Substitutions in an antibody Fv against a Bacillaceae transposase

The target is a transposase from Bacillaceae, possibly just one domain of it.

Target sequence: MTPFGAKTQTAKLAAKQMLKNIQRIGRVAWDRTVRQYVDKLPISKSAKSTLKKYIAYQSLTEVLNVVIDFSGTITNALSKQFQKMGCPAWLADMAARALVTLLL

Starting Fv, numbered sequentially along each chain: VH: EVQLLESGPELVRLGASVKVSCKASGYTFTNSLMYWVKQSHGKSLEWIGYIDPEYGRTSYNQKFKGKATLTVDKSSSTAFMHLNSLTSEDSAVYYCARELIYDYDDYSDFYWGQGTSVTVSS VL: DIVMTQAAPSVPVTPGESVSISCRSSKSLPPIGGISLLYWFLQRPGQSPQLLIYRASNRASGVPDRFSGSGSGTAFTLRISKVEAEDVGVYYCMQLRYLPDTFGGGTKLDVK

Backbone model:
Amino acid sequence: MTPFGAKTQTAKLAAKQMLKNIQRIGRVAWDRTVRQYVDKLPISKSAKSTLKKYIAYQSLTEVLNVVIDFSGTITNALSKQFQKMGCPAWLADMAARALVTLLL
Amino acid sequence: EVQLLESGPELVRLGASVKVSCKASGYTFTNSLMYWVKQSHGKSLEWIGYIDPEYGRTSYNQKFKGKATLTVDKSSSTAFMHLNSLTSEDSAVYYCARELIYDYDDYSDFYWGQGTSVTVSS
Amino acid sequence: DIVMTQAAPSVPVTPGESVSISCRSSKSLPPIGGISLLYWFLQRPGQSPQLLIYRASNRASGVPDRFSGSGSGTAFTLRISKVEAEDVGVYYCMQLRYLPDTFGGGTKLDVK
């Protein structure tokens, strides 16, 4: 079963779960997880570097504390926030989906 | 070194309120979540909720929504739990607790306060 | 809510014996980045709980190597080899994977 329900969860509920999960595993473990996951994606080395930067522990913690107050689904809220930070739409969507996969 | 010091025992009447404090020392107060846990006599531990001291955000176990309110005072490194409308079912020991994760070793510890006994009497 | 079940509420044991304490979850607890968010605590009589095992299998600071944790998915085990008199107390598992965090009902280790 795909995590279809996880993708459509409200931003508030999903962001709380995501934030608790990264805080619980810690910066070192999360950044390692991000590297391992992103390095396997079929995207350019430049895009991998950019994606890792946006979803690394510090950046993601800040994003989740903003997104928790957004209306709508977690996937849309994350993508919108990453785009607001300067991330291209296609990469912002990829970041949001990666986070749902890894943290929900 | 790392210490969570809770306020002393409380004897309170039915329908009253109580506020339990948990003072943190030996680490940076805002680095991790503060958890609150209830233990009724002869029973297991129940998670009440947590508060993120950096952002003031809370998450509650649904069972305790409306019963418990969690707050922090960053300047004194103290977390608080307020319980309202006390009944005999609220008589318990209440713990604050916190996990610290050590970046360089990728390991963690989990610290508990000494517990605050709350006794609700008629 | 995820129910954590410790089937044995009490286990009598003689010093020097080994014991295993079981903990099962009502839902699988999949790891995040290879990390299983299942913890074990000991509560000695009259004391606060103390951490024994974090992330299913790692001993907390100062915990003797006679304590070990294992398991994944829905089934987790705390093993205590060569039990000592000071091991008396109640052992709790706790899942931290899904909100709300939940504890097992506890297993009392009665050291004779």

All structures and binding outcomes here are computed predictions, not measurements.

Design 1. The first substitution is light-chain G33R, in CDR-L1, where the glycine only grazes target Thr33. Predicted binding is greatly reduced, so the starting design stays as the template. No reliable pose emerges. The loop may lack room for arginine, or may need a backbone shape that glycine adopts more easily.

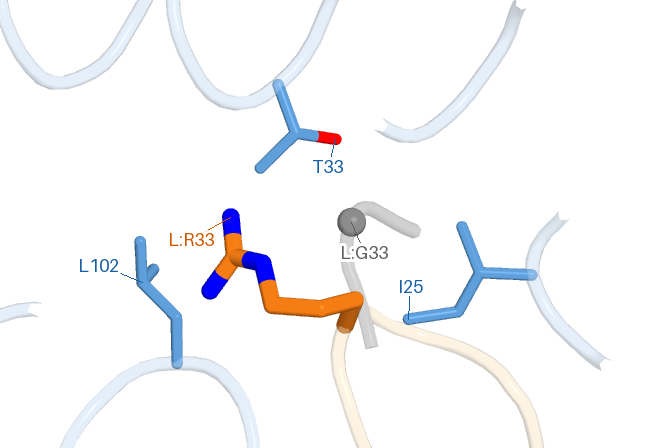
Light-chain G33R near target Ile25, Thr33 and Leu102, with the old side chain gray, the new one orange and target residues blue. Only one of the repeated predictions is pictured each time, with dashes for its possible hydrogen bonds; a bond that most other predictions lack is treated as absent in the text.

Design 2. Light-chain L96F and D101E both fall in CDR-L3. Leu96 packs against target Arg24 and makes a backbone hydrogen bond to target Lys20, while Asp101 forms salt bridges with both. This is a much poorer predicted binder, and the model cannot place it with confidence. The charge is conserved but both side chains grow, so crowding by either is plausible.

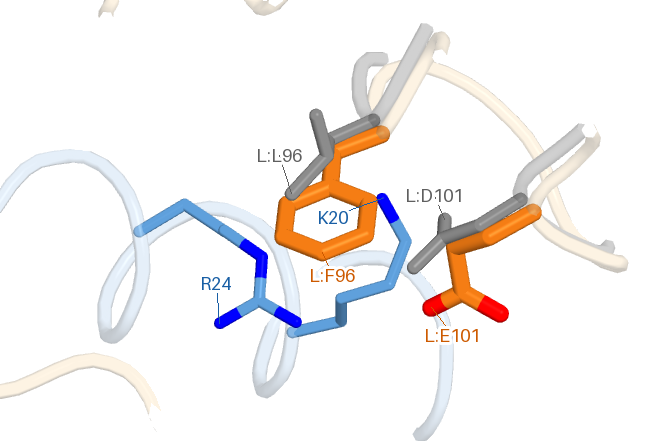
Light-chain L96F and D101E with target Lys20 and Arg24.

Design 3. Light-chain L99I is paired with D101T. Leu99 rests against target Lys16, Gln17 and Lys20, its backbone hydrogen bonding to Gln17, and Asp101 is the acid facing target Lys20 and Arg24. The pair is predicted to diminish binding sharply, again leaving no trustworthy pose. Threonine cannot form salt bridges, and isoleucine branches closer to the backbone than leucine; either could be responsible.

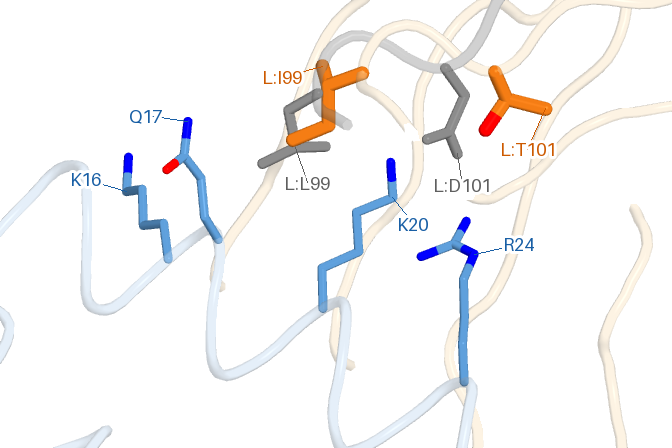
Light-chain L99I and D101T with target Lys16, Gln17, Lys20 and Arg24.

Design 4. Light-chain R97Y replaces a CDR-L3 arginine that hydrogen bonds through its backbone to target Gln17 and through its side chain to the backbone of target Leu104. The variant is predicted to bind far worse. Its pose is uncertain, but Leu104 ends the modelled chain, and a stiff, neutral tyrosine probably cannot replace arginine's long, positive reach toward that terminus.

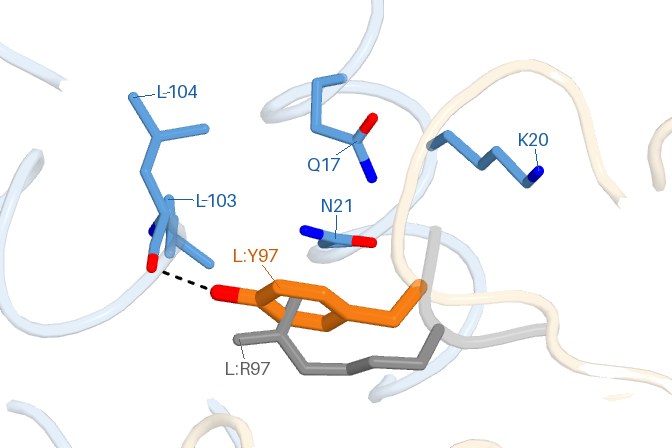
Light-chain R97Y with target Gln17, Lys20, Asn21, Leu103 and Leu104.

Design 5. Heavy-chain L100P changes a CDR-H3 residue with no consistent target contact. Predicted binding is improved, and this becomes the template. The proline makes no lasting contact either, but its surroundings shift. In the heavy chain, Tyr50 now packs on target Lys20, Asp103 meets target Gly26, and Ile101 moves from target Arg24 to Gln23, while Leu33 and Tyr35 lose packing. Proline restricts the backbone, so it likely acts by shaping the loop.

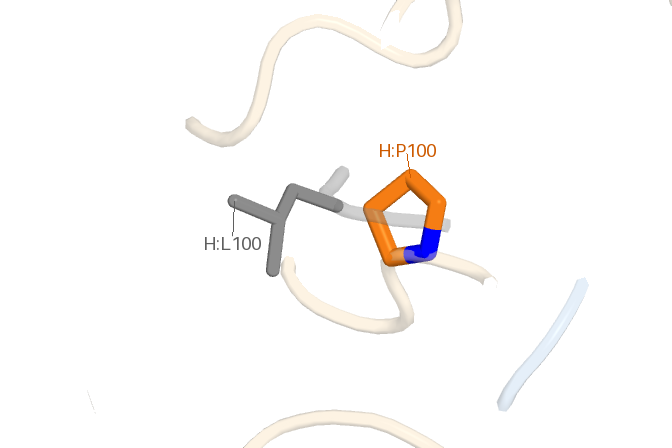
Heavy-chain L100P, with no target residue close enough to draw.

Design 6. Heavy-chain T58D, in CDR-H2, comes with light-chain L96V. Thr58 makes a backbone hydrogen bond to target Lys16, and Leu96 now both packs on target Arg24 and bonds to it through the backbone. The result is a better predicted binder, and both substitutions join the template. The new residues keep those contacts. Heavy-chain Tyr102 gains packing on target Arg24 and a backbone bond with target Gln23, and light-chain Ile32 reaches target Leu103, though heavy-chain Asp103 loses contacts. An acid near the lysine or a smaller residue beside the arginine could each be the reason.

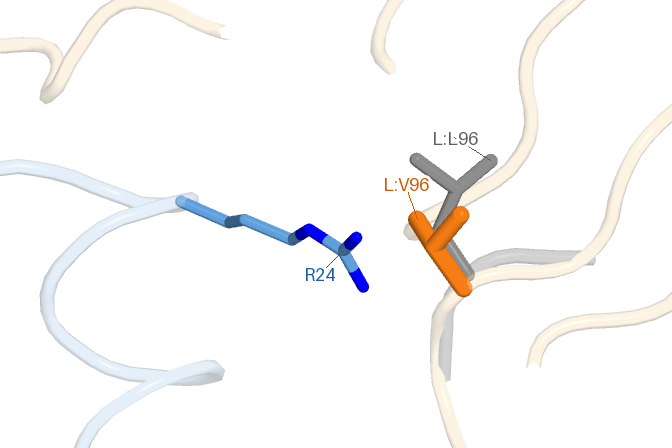
Light-chain L96V beside target Arg24.

Design 7. Next are light-chain I32L and V96I. Ile32, in CDR-L1, packs against target Asn21, Ile25 and Leu103, and Val96 sits against target Arg24. Together they are expected to hurt binding badly, and the template is retained. Both replacements keep the same partners, so the contacts do not explain the drop.

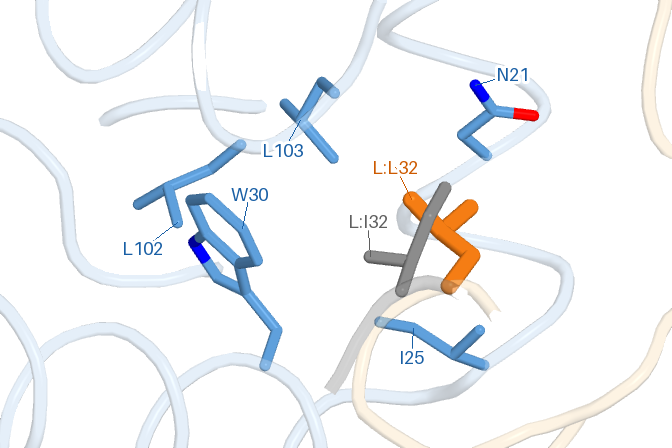
Light-chain I32L with target Asn21, Ile25, Trp30, Leu102 and Leu103.

Design 8. This combines heavy-chain L33W and Y55F with light-chain L99K and P100K. Leu33, in CDR-H1, brushes target Gln23, and Tyr55, in CDR-H2, packs on target Asn65. Leu99 lies on target Lys16, Gln17 and Lys20, while Pro100 has no regular partner. Predicted binding is heavily reduced. Heavy-chain Trp33 gains packing on target Leu19, Lys20 and Gln23, and Phe55 keeps its contact, but light-chain Lys99 loses the leucine's packing and backbone bond, and Lys100 stays unengaged. Adding lysines near a positive surface is a likely problem, though no substitution is isolated.

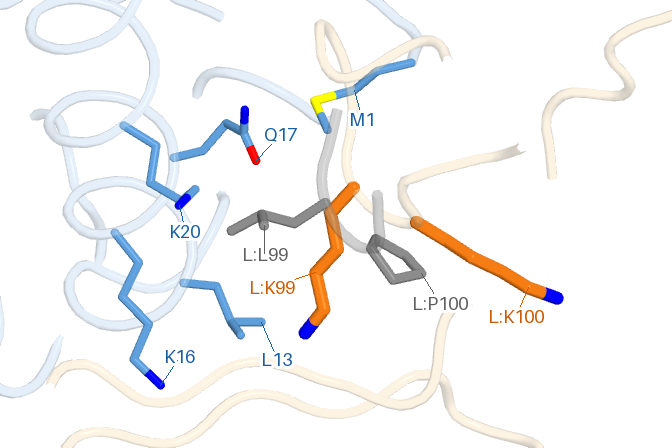
Light-chain L99K and P100K with target Met1, Leu13, Lys16, Gln17 and Lys20.

Design 9. Light-chain Y98T accompanies another try of D101T. Tyr98 lightly touches target Gln17 and Leu104, and Asp101 pairs with target Lys20 and Arg24. The design is predicted to bind much worse. Both threonines only skim the target, and the salt bridges of Asp101 are gone. That loss is the likeliest cause, although Asp101 is never changed alone.

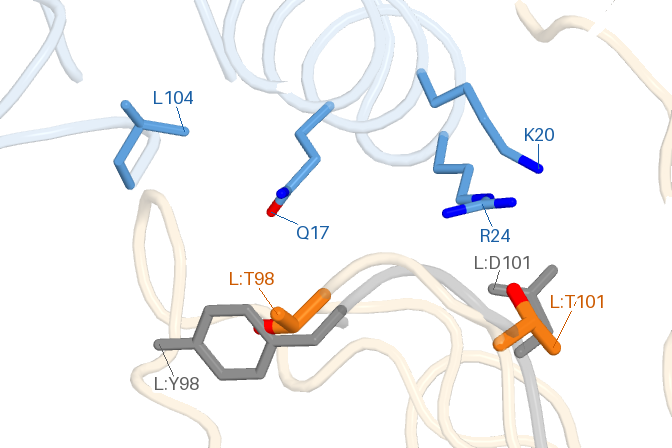
Light-chain D101T and Y98T with target Gln17, Lys20, Arg24 and Leu104.

Design 10. Heavy-chain S59G removes a CDR-H2 side chain in marginal contact with target Lys16. Predicted binding is essentially unchanged, so the template keeps serine. Glycine makes the same faint contact, suggesting that the hydroxyl contributes little.

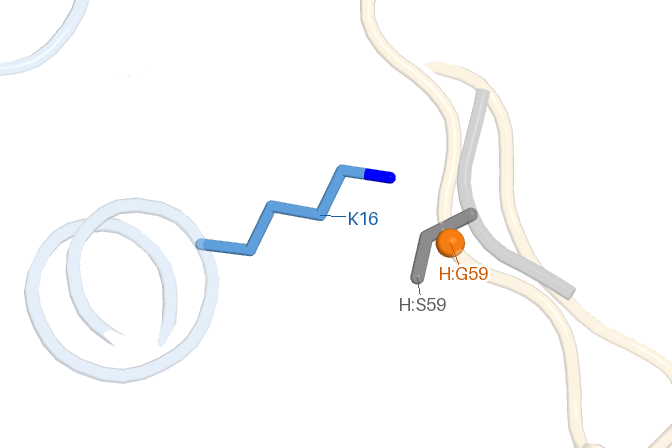
Heavy-chain S59G near target Lys16.

Design 11. Heavy-chain Y35W replaces a CDR-H1 tyrosine that hydrogen bonds to target Arg24. It is predicted to bind about as well as the template and is not carried forward. Tryptophan loses the bond and only grazes the arginine, so that bond appears dispensable.

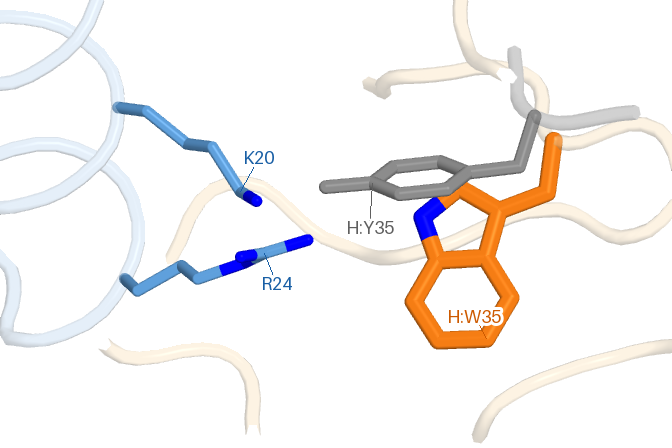
Heavy-chain Y35W with target Lys20 and Arg24.

Design 12. Light-chain I32F alters the isoleucine nestled against target Asn21, Ile25 and Leu103. This makes a far poorer predicted binder, with no dependable pose. The patch probably fits isoleucine's particular shape, which would also be consistent with design 7, where leucine is tried here.

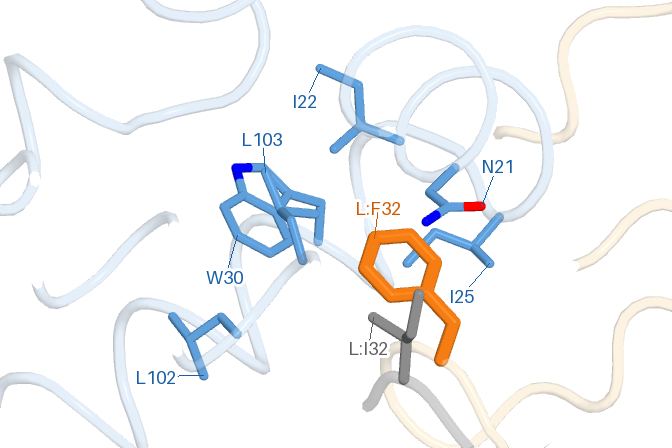
Light-chain I32F with target Asn21, Ile22, Ile25, Trp30, Leu102 and Leu103.

Design 13. The heavy chain takes L33F, S59G, D106E and F110E. Leu33 and Ser59 just touch target Gln23 and Lys16, respectively, while Asp106 and Phe110, in CDR-H3, have no persistent contact. The set is predicted to boost binding and becomes the template. Phe33 packs on target Lys20 and Gln23, and Glu110 forms a salt bridge with target Arg24; Gly59 and Glu106 add no contacts. Also in the heavy chain, Ser32 gains a hydrogen bond to target Gln23 and Arg57 one to target Asn65, while Tyr35, Ile101 and Tyr102 lose contacts. The new ring and salt bridge are plausible contributors, but only S59G has been tested alone, with little effect.

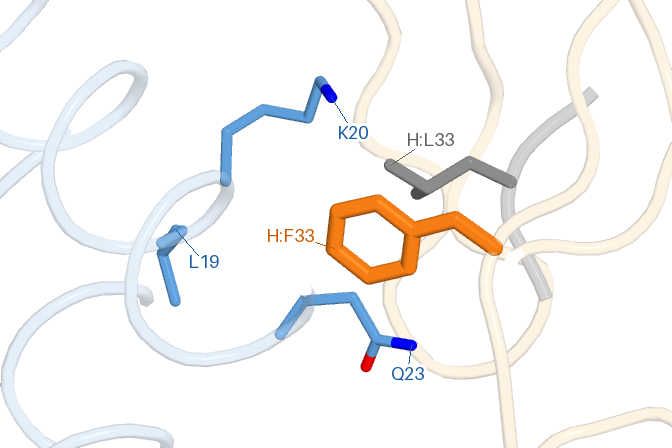
Heavy-chain L33F with target Leu19, Lys20 and Gln23.

Design 14. Heavy-chain R57H and Y104D are combined with light-chain G33A and Y98E. Arg57, in CDR-H2, hydrogen bonds to target Asn65, packs on Ile68 and forms a salt bridge with Asp69. Tyr104, in CDR-H3, packs on target Arg27 and Val28 and bonds to Asp31. The two light-chain residues touch the target only lightly. Predicted binding is strongly reduced. Heavy-chain His57 still contacts target Asn65 and Ile68 but loses the salt bridge, and Asp104 hardly reaches the target. Light-chain Ala33 packs on target Ala29, while Glu98 stays peripheral. The heavy-chain losses seem the likelier cause, though losing the glycine may matter too.

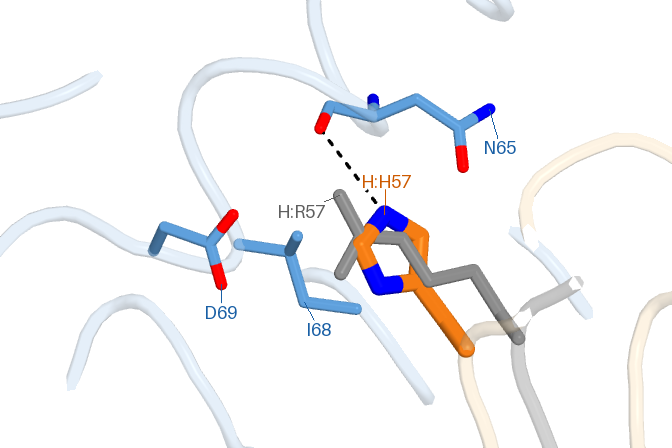
Heavy-chain R57H with target Asn65, Ile68 and Asp69.

Design 15. Heavy-chain R57F is paired with light-chain P30L. Arg57 engages target Asn65, Ile68 and Asp69, whereas Pro30, in CDR-L1, brushes target Met1. This is expected to hurt binding considerably. Heavy-chain Phe57 packs on target Leu19 and Ile68 but gives up the polar bonds, and light-chain Leu30 finds no stable partner. As in design 14, the lost salt bridge is a suspect, although removing proline could also loosen CDR-L1.

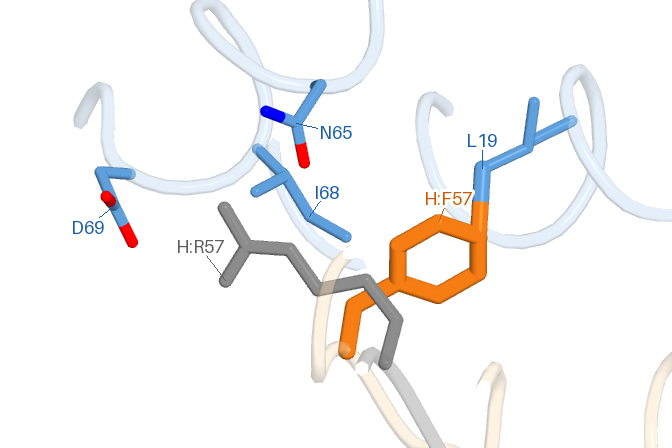
Heavy-chain R57F with target Leu19, Asn65, Ile68 and Asp69.

Design 16. Heavy-chain E110Q swaps the glutamate paired with target Arg24 for its neutral counterpart. The variant is predicted to bind far worse. Gln110 holds no contact, and heavy-chain Ser32 and Pro100 lose hydrogen bonds to target Gln23. Light-chain Asp101 regains a salt bridge to target Arg24, apparently without compensating. Since size hardly changes, the negative charge probably matters.

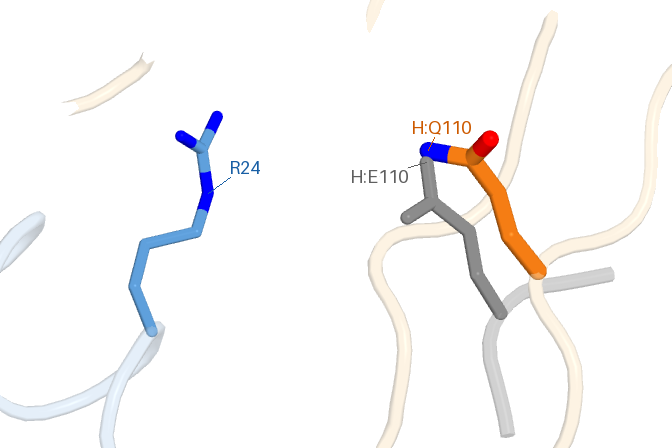
Heavy-chain E110Q beside target Arg24.

The best overall is design 13, a much better predicted binder than the start, with a confidently modelled interface. It carries heavy-chain L33F, T58D, S59G, L100P, D106E and F110E, plus light-chain L96V.

Final sequence: VH: EVQLLESGPELVRLGASVKVSCKASGYTFTNSFMYWVKQSHGKSLEWIGYIDPEYGRDGYNQKFKGKATLTVDKSSSTAFMHLNSLTSEDSAVYYCAREPIYDYDEYSDEYWGQGTSVTVSS VL: DIVMTQAAPSVPVTPGESVSISCRSSKSLPPIGGISLLYWFLQRPGQSPQLLIYRASNRASGVPDRFSGSGSGTAFTLRISKVEAEDVGVYYCMQVRYLPDTFGGGTKLDVK

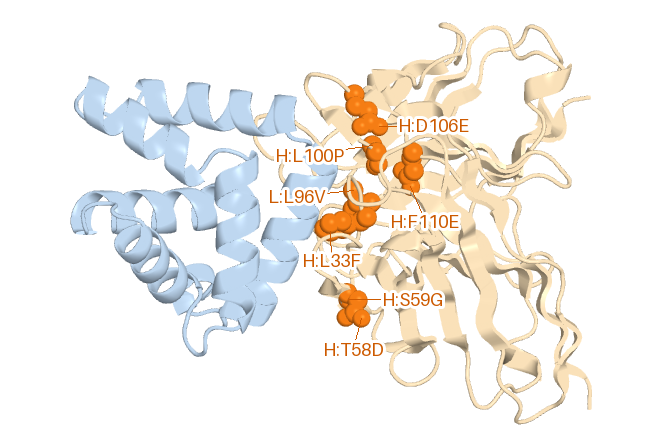
The final complex, target pale blue and binder pale orange, with side chains that differ from the start as orange spheres.

The predictions favor a binder that meets target Lys20 and Arg24 with acids: heavy-chain Glu99 and Glu110, and light-chain Asp101. Glu110 has the most direct evidence. Around these, they favor close packing from heavy-chain Phe33 and light-chain Val96 and Leu99, isoleucine at light-chain 32 against target Ile25 and Leu103, and proline at heavy-chain 100, probably for loop shape. Toward the edges, the favored design keeps light-chain Arg97 at the target's terminus, heavy-chain Arg57 at target Asp69, and heavy-chain Tyr104 over target Arg27 and Val28.

The predictions argue against neutralizing heavy-chain Glu110, putting aromatics at light-chain 32 or 97, or placing arginine at light-chain 33. Less certainly, because the substitutions come in groups, they disfavor replacing light-chain Asp101 or heavy-chain Arg57, enlarging light-chain 96, and adding lysines to CDR-L3. Heavy-chain 35 and 59 tolerate the substitutions tried.